Researcher: The target is the MD-2-related lipid-recognition domain-containing protein from Anura.

Target sequence: MKNFVIFLIISQLLFPGEMKEWPTHTICKTEEVEAYYKSCDPMQDAGLSMDPCYRSLGKRLMAKIGVILRQDINLLYMNSRIGYNGVYLFHEEKTLCEKTAPKFSFCGKKKGEFVLYNHSVKIGGPSLPKGEYFINLELINENNYIIACVNFTVYSHPTV

Starting minibinder: MIGELPSHEEFKKEAKRKGLSIYELYEEIKGKSKVSFSIESEDYIINILQDKDGRIYFAIIDEEGKVFLFLLQ

Modeller: All the structures and binding effects here are computed, not measured, and may be mistaken.

Researcher: The first variant changes the binder's F to L at position 37, F to H at 68 and F to L at 70. F37 rests against the target's Y54, I123, S127 and L128, F68 against F90 and E92, and F70 against L89 and F90.

Modeller: Predicted binding is greatly reduced. L37 loses the target's Y54, H68 loses E92 and L70 loses F90. Smaller side chains probably cover less surface, though no single substitution can be blamed.

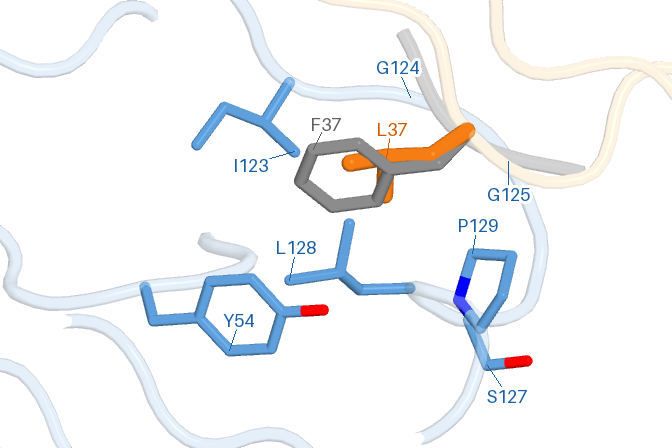
F to L at position 37 near target I123 and L128, with the old side chain gray, the new one orange and target residues blue. These views use one predicted model apiece and draw its polar contacts as dashes; some don't hold up in repeat predictions, and the text doesn't count them.

Researcher: What about E to P at position 40, D to R at 43 and I to L at 48? E40 pairs backbones with the target's K122, D43 grazes H119, and I48 meets P129.

Modeller: This is predicted to destabilize the complex severely, and no reliable arrangement emerges. Proline lacks an amide hydrogen and may disrupt the strand pairing, but the other substitutions could contribute.

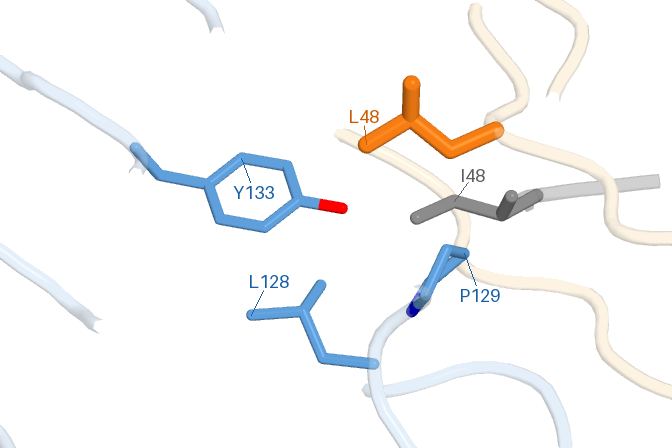
I to L at position 48, with target L128, P129 and Y133.

Researcher: Take F to M at position 37, I to V at 39 and F to Q at 70. Besides the phenylalanine contacts already described, I39 lies against the target's V121 and I123.

Modeller: The variant is predicted to bind more weakly. M37 retains only the target's I123 and L128, V39 only V121, and Q70 only L89. Thinner hydrophobic coverage may outweigh a new salt bridge from binder D43 to target K94.

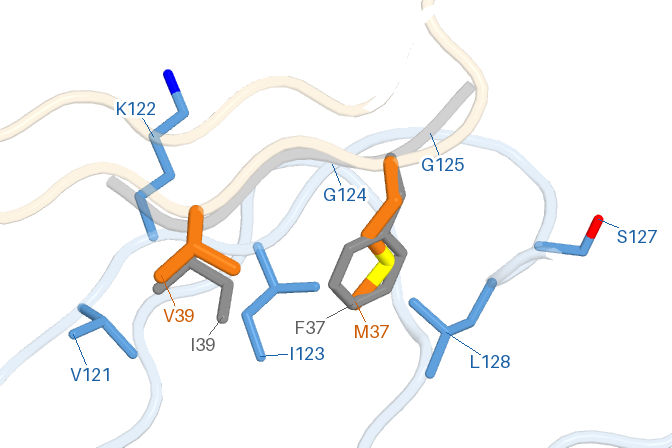
F to M at position 37 and I to V at 39, with target V121, I123 and L128.

Researcher: And S to T at position 38, Y to G at 44 and F to Y at 58? S38 hydrogen-bonds to the target's G124 backbone, Y44 bonds to and leans on H119, and F58 touches I82.

Modeller: Together they are predicted to be very harmful, leaving the binder's placement uncertain. Glycine removes a ring and generally favors strands poorly, which is one possible cause.

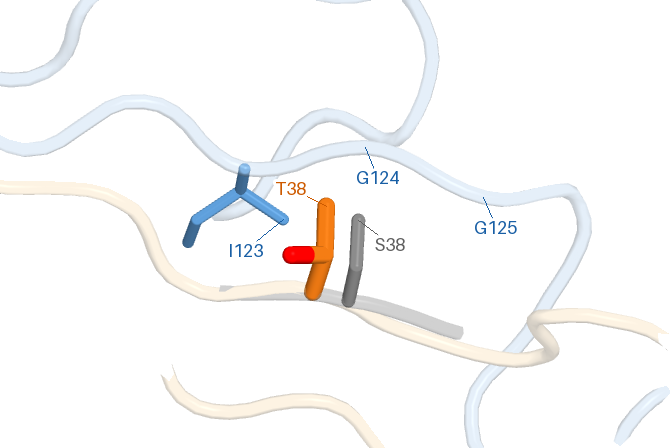
S to T at position 38, with target I123, G124 and G125.

Researcher: Consider E to Q at position 40, I to Q at 60 and Q to M at 73. E40 pairs with the target's K122, I60 contacts F90, and Q73 brushes Y84.

Modeller: Predicted binding is reduced. Q40 and M73 preserve those contacts, while Q60 keeps the target's F90 and adds a hydrogen bond to E92. The contacts don't explain the decline.

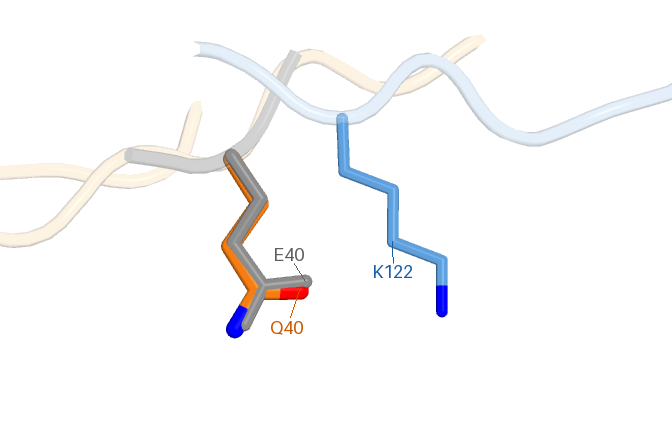
E to Q at position 40, with target K122.

Researcher: What does S to Y at position 38 do alone? The serine bonds to the target's G124 through both backbone and side chain.

Modeller: Predicted binding is essentially unchanged. Y38 keeps the backbone bond and spreads over the target's K122 through G125. That may offset losing the side-chain bond and some contacts elsewhere. The parent sequence remains the starting design.

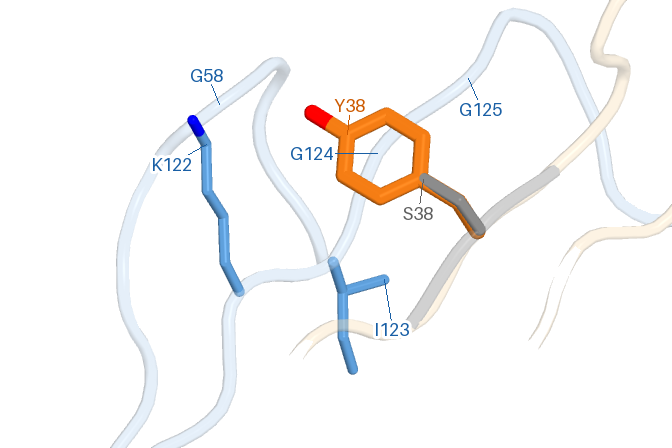
S to Y at position 38, with target K122 through G125.

Researcher: Suppose we have F to Q at position 37, E to G at 63 and F to A at 68. F37 contacts the target's I123 and L128 among others, E63 forms a salt bridge with K103, and F68 covers F90 and E92.

Modeller: It is predicted to bind much more weakly. Q37 bonds to the target's G124 and L128 backbones but leaves Y54 and I123. G63 has no lasting contact, and A68 keeps only F90. The new bonds apparently cannot replace the rings and charge.

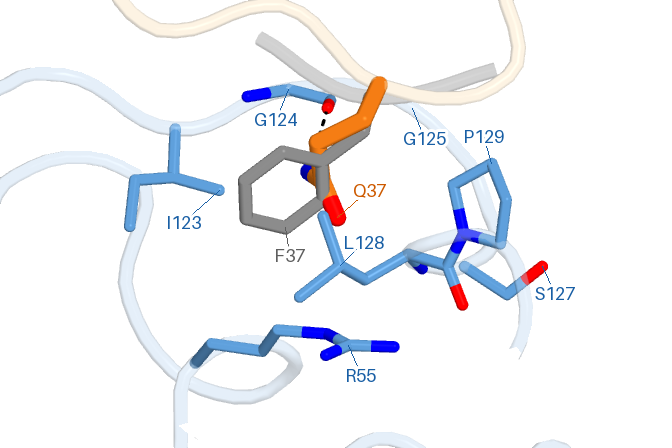
F to Q at position 37, with target I123, G124 and L128.

Researcher: How about E to I at position 4, I to V at 48 and L to F at 72? E4 has no persistent partner, I48 meets the target's P129, and L72 touches Y84 and L89.

Modeller: The set is predicted to be harmful. I4 remains unengaged, V48 still meets the target's P129, and F72 adds Y133, so the contacts offer no clear cause.

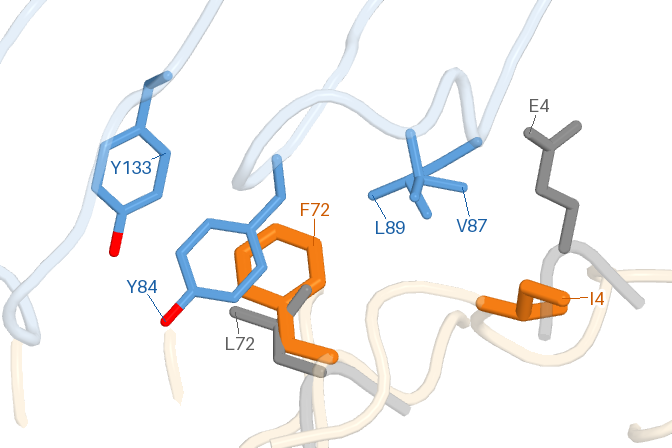
L to F at position 72 and E to I at 4, with target Y84, L89 and Y133.

Researcher: Take S to L at position 36, S to Y at 38 and F to A at 70. S36 pairs with the target's S127 and touches P129, S38 bonds to G124, and F70 covers L89 and F90.

Modeller: This is predicted to stabilize the complex and becomes the parent sequence. L36 keeps the backbone pairing, Y38 covers the target's K122 through G125, and A70 loses contact. Binder F58 gains target L89, and binder E63 gains a salt bridge to K94. Since Y38 alone was neutral, the benefit probably involves another substitution or the combination.

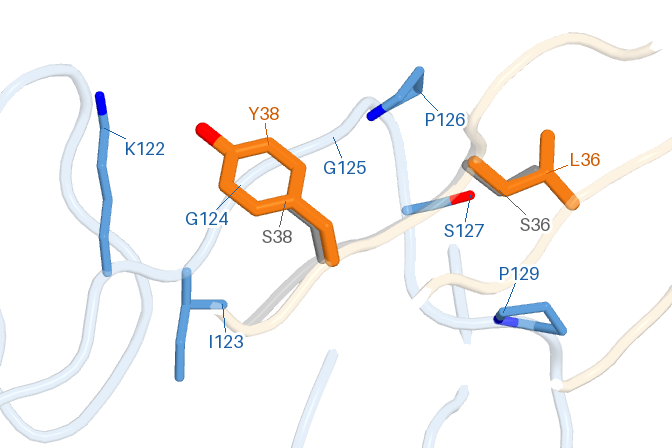
S to Y at position 38 and S to L at 36, with target G124, S127 and P129.

Researcher: What follows from L to I at position 36, F to Y at 68 and L to V at 72? L36 pairs with the target's S127, F68 now contacts L89 and F90, and L72 contacts Y84 and L89.

Modeller: Predicted binding is reduced. I36 adds the target's P129 and V72 keeps its partners, but Y68 leaves L89, and binder Q73 loses a hydrogen bond to target Y84. A looser fit along that binder strand is plausible.

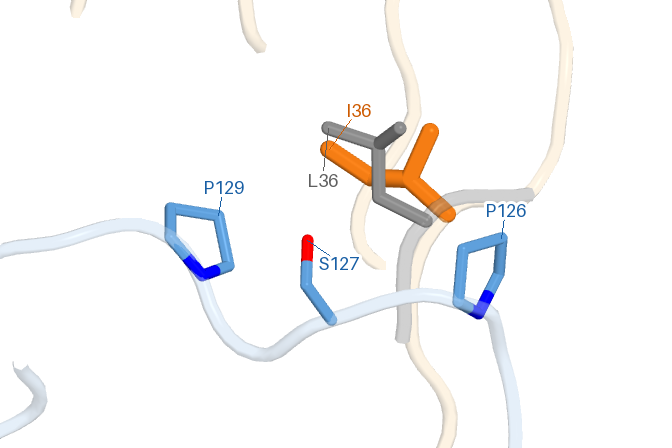
L to I at position 36, with target P126, S127 and P129.

Researcher: And Y to E at position 38, F to V at 58 and F to K at 68? Y38 covers the target's K122 through G125, F58 touches I82 and L89, and F68 touches L89 and F90.

Modeller: These are predicted to destabilize the complex. E38 retains only the target's G124, V58 shifts to F90, and K68 meets F90 and E92. Binder salt bridges to target K94 and E92 also vanish. Losing aromatic coverage probably contributes.

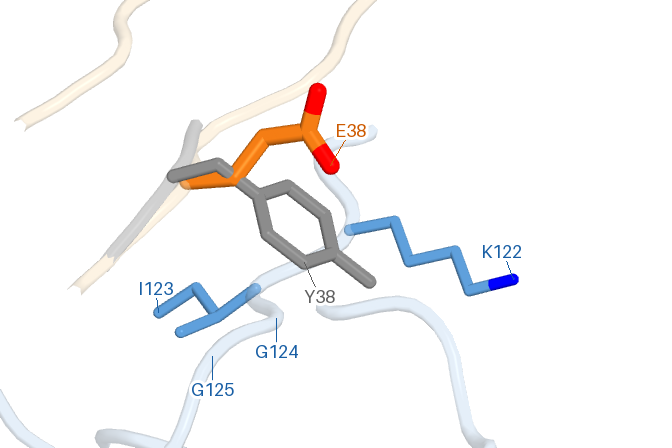
Y to E at position 38, with target K122 through G125.

Researcher: What about L to N at position 5? In the parent sequence, this loop residue touches the target's V87 and L89 and pairs backbones with Y88.

Modeller: That is predicted to be helpful, and N5 is carried forward. It hydrogen-bonds to the target's L89 backbone, while binder L72 gains target P129. A small polar side chain may suit this exposed strand edge, or help the loop settle differently.

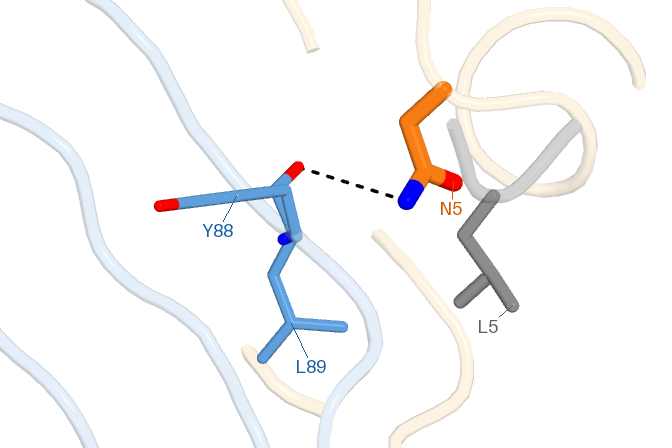
L to N at position 5, with the old binder overlaid on the new pose beside target Y88 and L89.

Researcher: Consider L to Y at position 36, E to D at 40 and L to A at 72. L36 and E40 pair with the target's S127 and K122, and L72 contacts Y84, L89 and P129.

Modeller: Predicted binding is sharply reduced. Both pairings survive and Y36 adds the target's P129, which A72 loses. Binder F58 shifts off target I82, and N5 loses its bond. Alanine may underfill its site, and aspartate generally suits strands poorly.

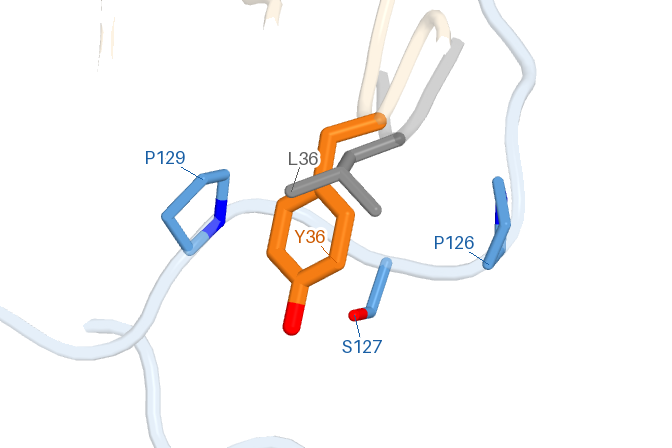
L to Y at position 36, with target P126, S127 and P129.

Researcher: Take Y to H at position 38, I to Q at 39 and D to Y at 43. Y38 covers the target's K122 through G125, I39 touches V121 and I123, and D43 now forms a salt bridge with K103.

Modeller: The combination is predicted to be harmless, with no clear gain, so the parent sequence stays. H38 keeps only the target's G124 and Q39 only I123, while Y43 meets F104 and H119 and bonds to Y117. Gains and losses may cancel. N5's bond to target L89 disappears too, so it seems dispensable here.

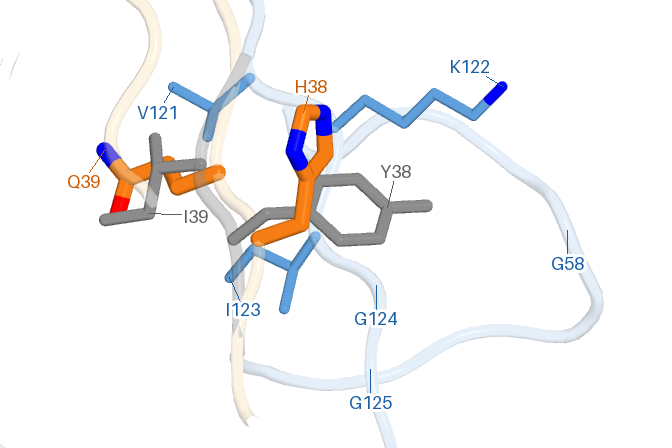
Y to H at position 38 and I to Q at 39, with target V121, I123 and G124.

Researcher: How about F to D at position 37, F to M at 68 and Q to F at 73? F37 contacts the target's I123, S127 and L128, F68 contacts L89 and F90, and Q73 skims Y84.

Modeller: The variant is predicted to bind far more weakly. D37 gains a salt bridge to the target's R55 and a bond to G125 but abandons I123 and L128. M68 trades L89 for E92, and F73 is unengaged. A charge probably fits poorly in F37's hydrophobic site.

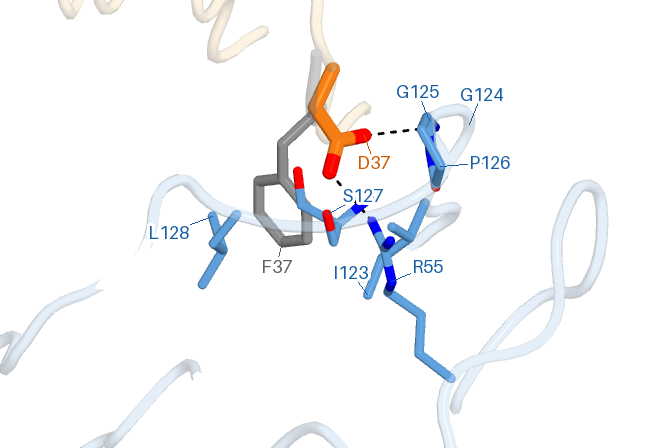
F to D at position 37, with target R55, I123 and L128.

Researcher: And I to T at position 2, E to R at 4 and A to F at 70? I2 grazes the target's R81 and H91, while E4 and A70 have no lasting partners.

Modeller: Predicted binding is improved, making this the parent sequence. T2 pairs backbones with the target's G86, R4 lies against Y88, and the restored F70 covers L89 and F90. Binder M1 also reaches target G83, G86 and F134. The N-terminus seems to become another anchor, though its share of the benefit is unresolved.

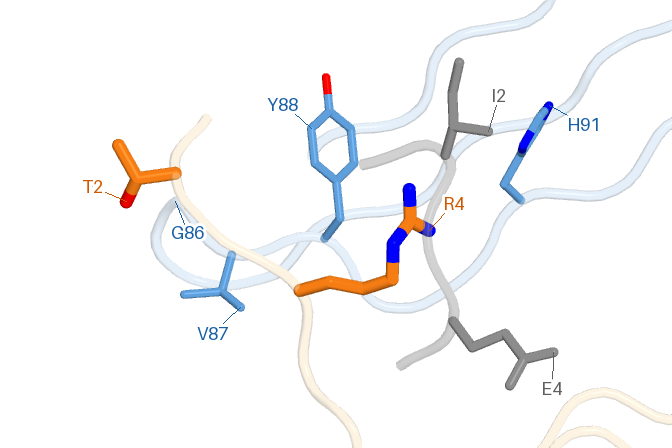
I to T at position 2 and E to R at 4, with the old binder overlaid on the new pose beside target G86 and Y88.

Researcher: Suppose we have N to Y at position 5, E to T at 40 and F to M at 58. N5 now pairs with the target's Y88 and touches L89, E40 pairs with K122, and F58 contacts I82 and L89.

Modeller: This is predicted to bind more weakly. Y5 touches the target's Y84, V87 and L89 but loses the pairing, T40 keeps its own, and M58 moves to Y133. Binder M1 leaves target G83, G86 and V87, suggesting that the bulky ring displaces the N-terminus.

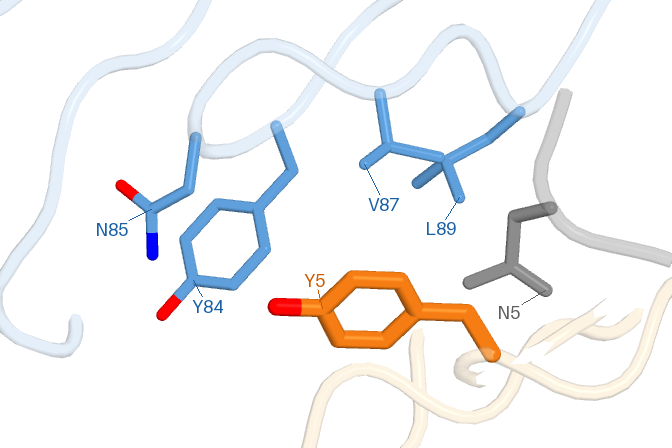
N to Y at position 5, with target Y84, V87 and L89.

Researcher: What does F to H at position 37 do? The phenylalanine rests against the target's I123, S127 and L128.

Modeller: Predicted binding is about the same, and F37 stays. H37 loses the target's I123, keeps S127 and L128, and hydrogen-bonds to Y54 and the G124 backbone. A flat ring with polar partners may substitute adequately.

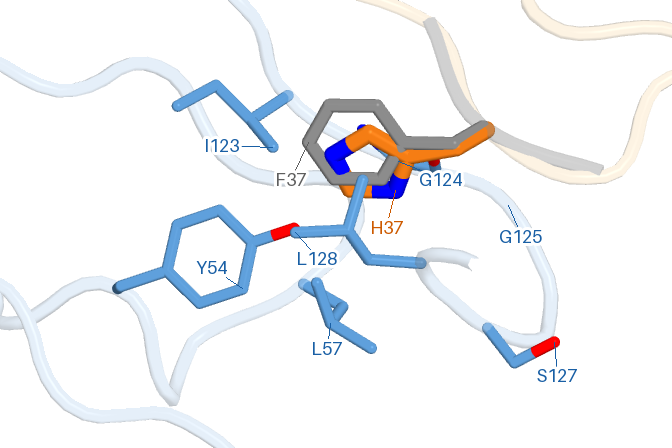
F to H at position 37, with target Y54, G124 and L128.

Researcher: Which design is best overall?

Modeller: The one carrying T2, R4, N5, L36 and Y38, with F70 restored. It has a confidently modelled interface and is predicted to bind much more tightly than the starting design.

Its sequence is: MTGRNPSHEEFKKEAKRKGLSIYELYEEIKGKSKVLFYIESEDYIINILQDKDGRIYFAIIDEEGKVFLFLLQ

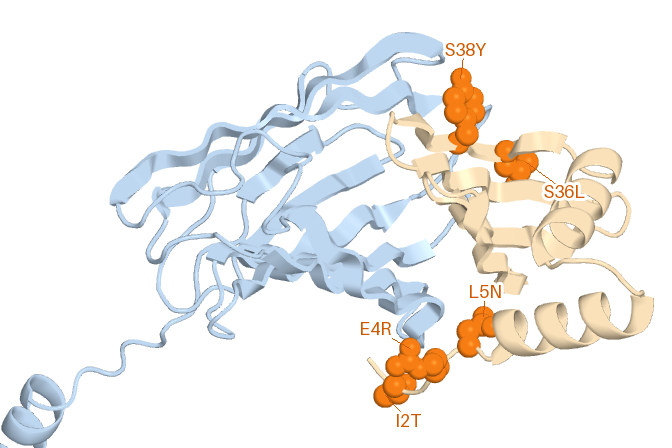
The final complex, with the target pale blue, the binder pale orange and side chains differing from the start as orange spheres.

Researcher: What does this target want from a binder?

Modeller: The predictions favor backbone pairing at two sites: binder positions 36, 38 and 40 with target S127, G124 and K122, and the binder's N-terminus with target G86 and Y88. They favor asparagine over leucine at position 5 and a ring, phenylalanine or histidine, at 37, while 38 is more tolerant.

The favored designs also keep hydrophobic binder residues F58, I60, F68 and L72 over the target's I82, Y84, L89 and F90, with I48 against P129 and acidic E63 near K94 and K103. Position 70 can accommodate alanine or phenylalanine.

Mostly on evidence from combined substitutions, the predictions argue against proline or glycine in the binding strands, a negative charge at 37, and giving up the phenylalanines at 58 and 68.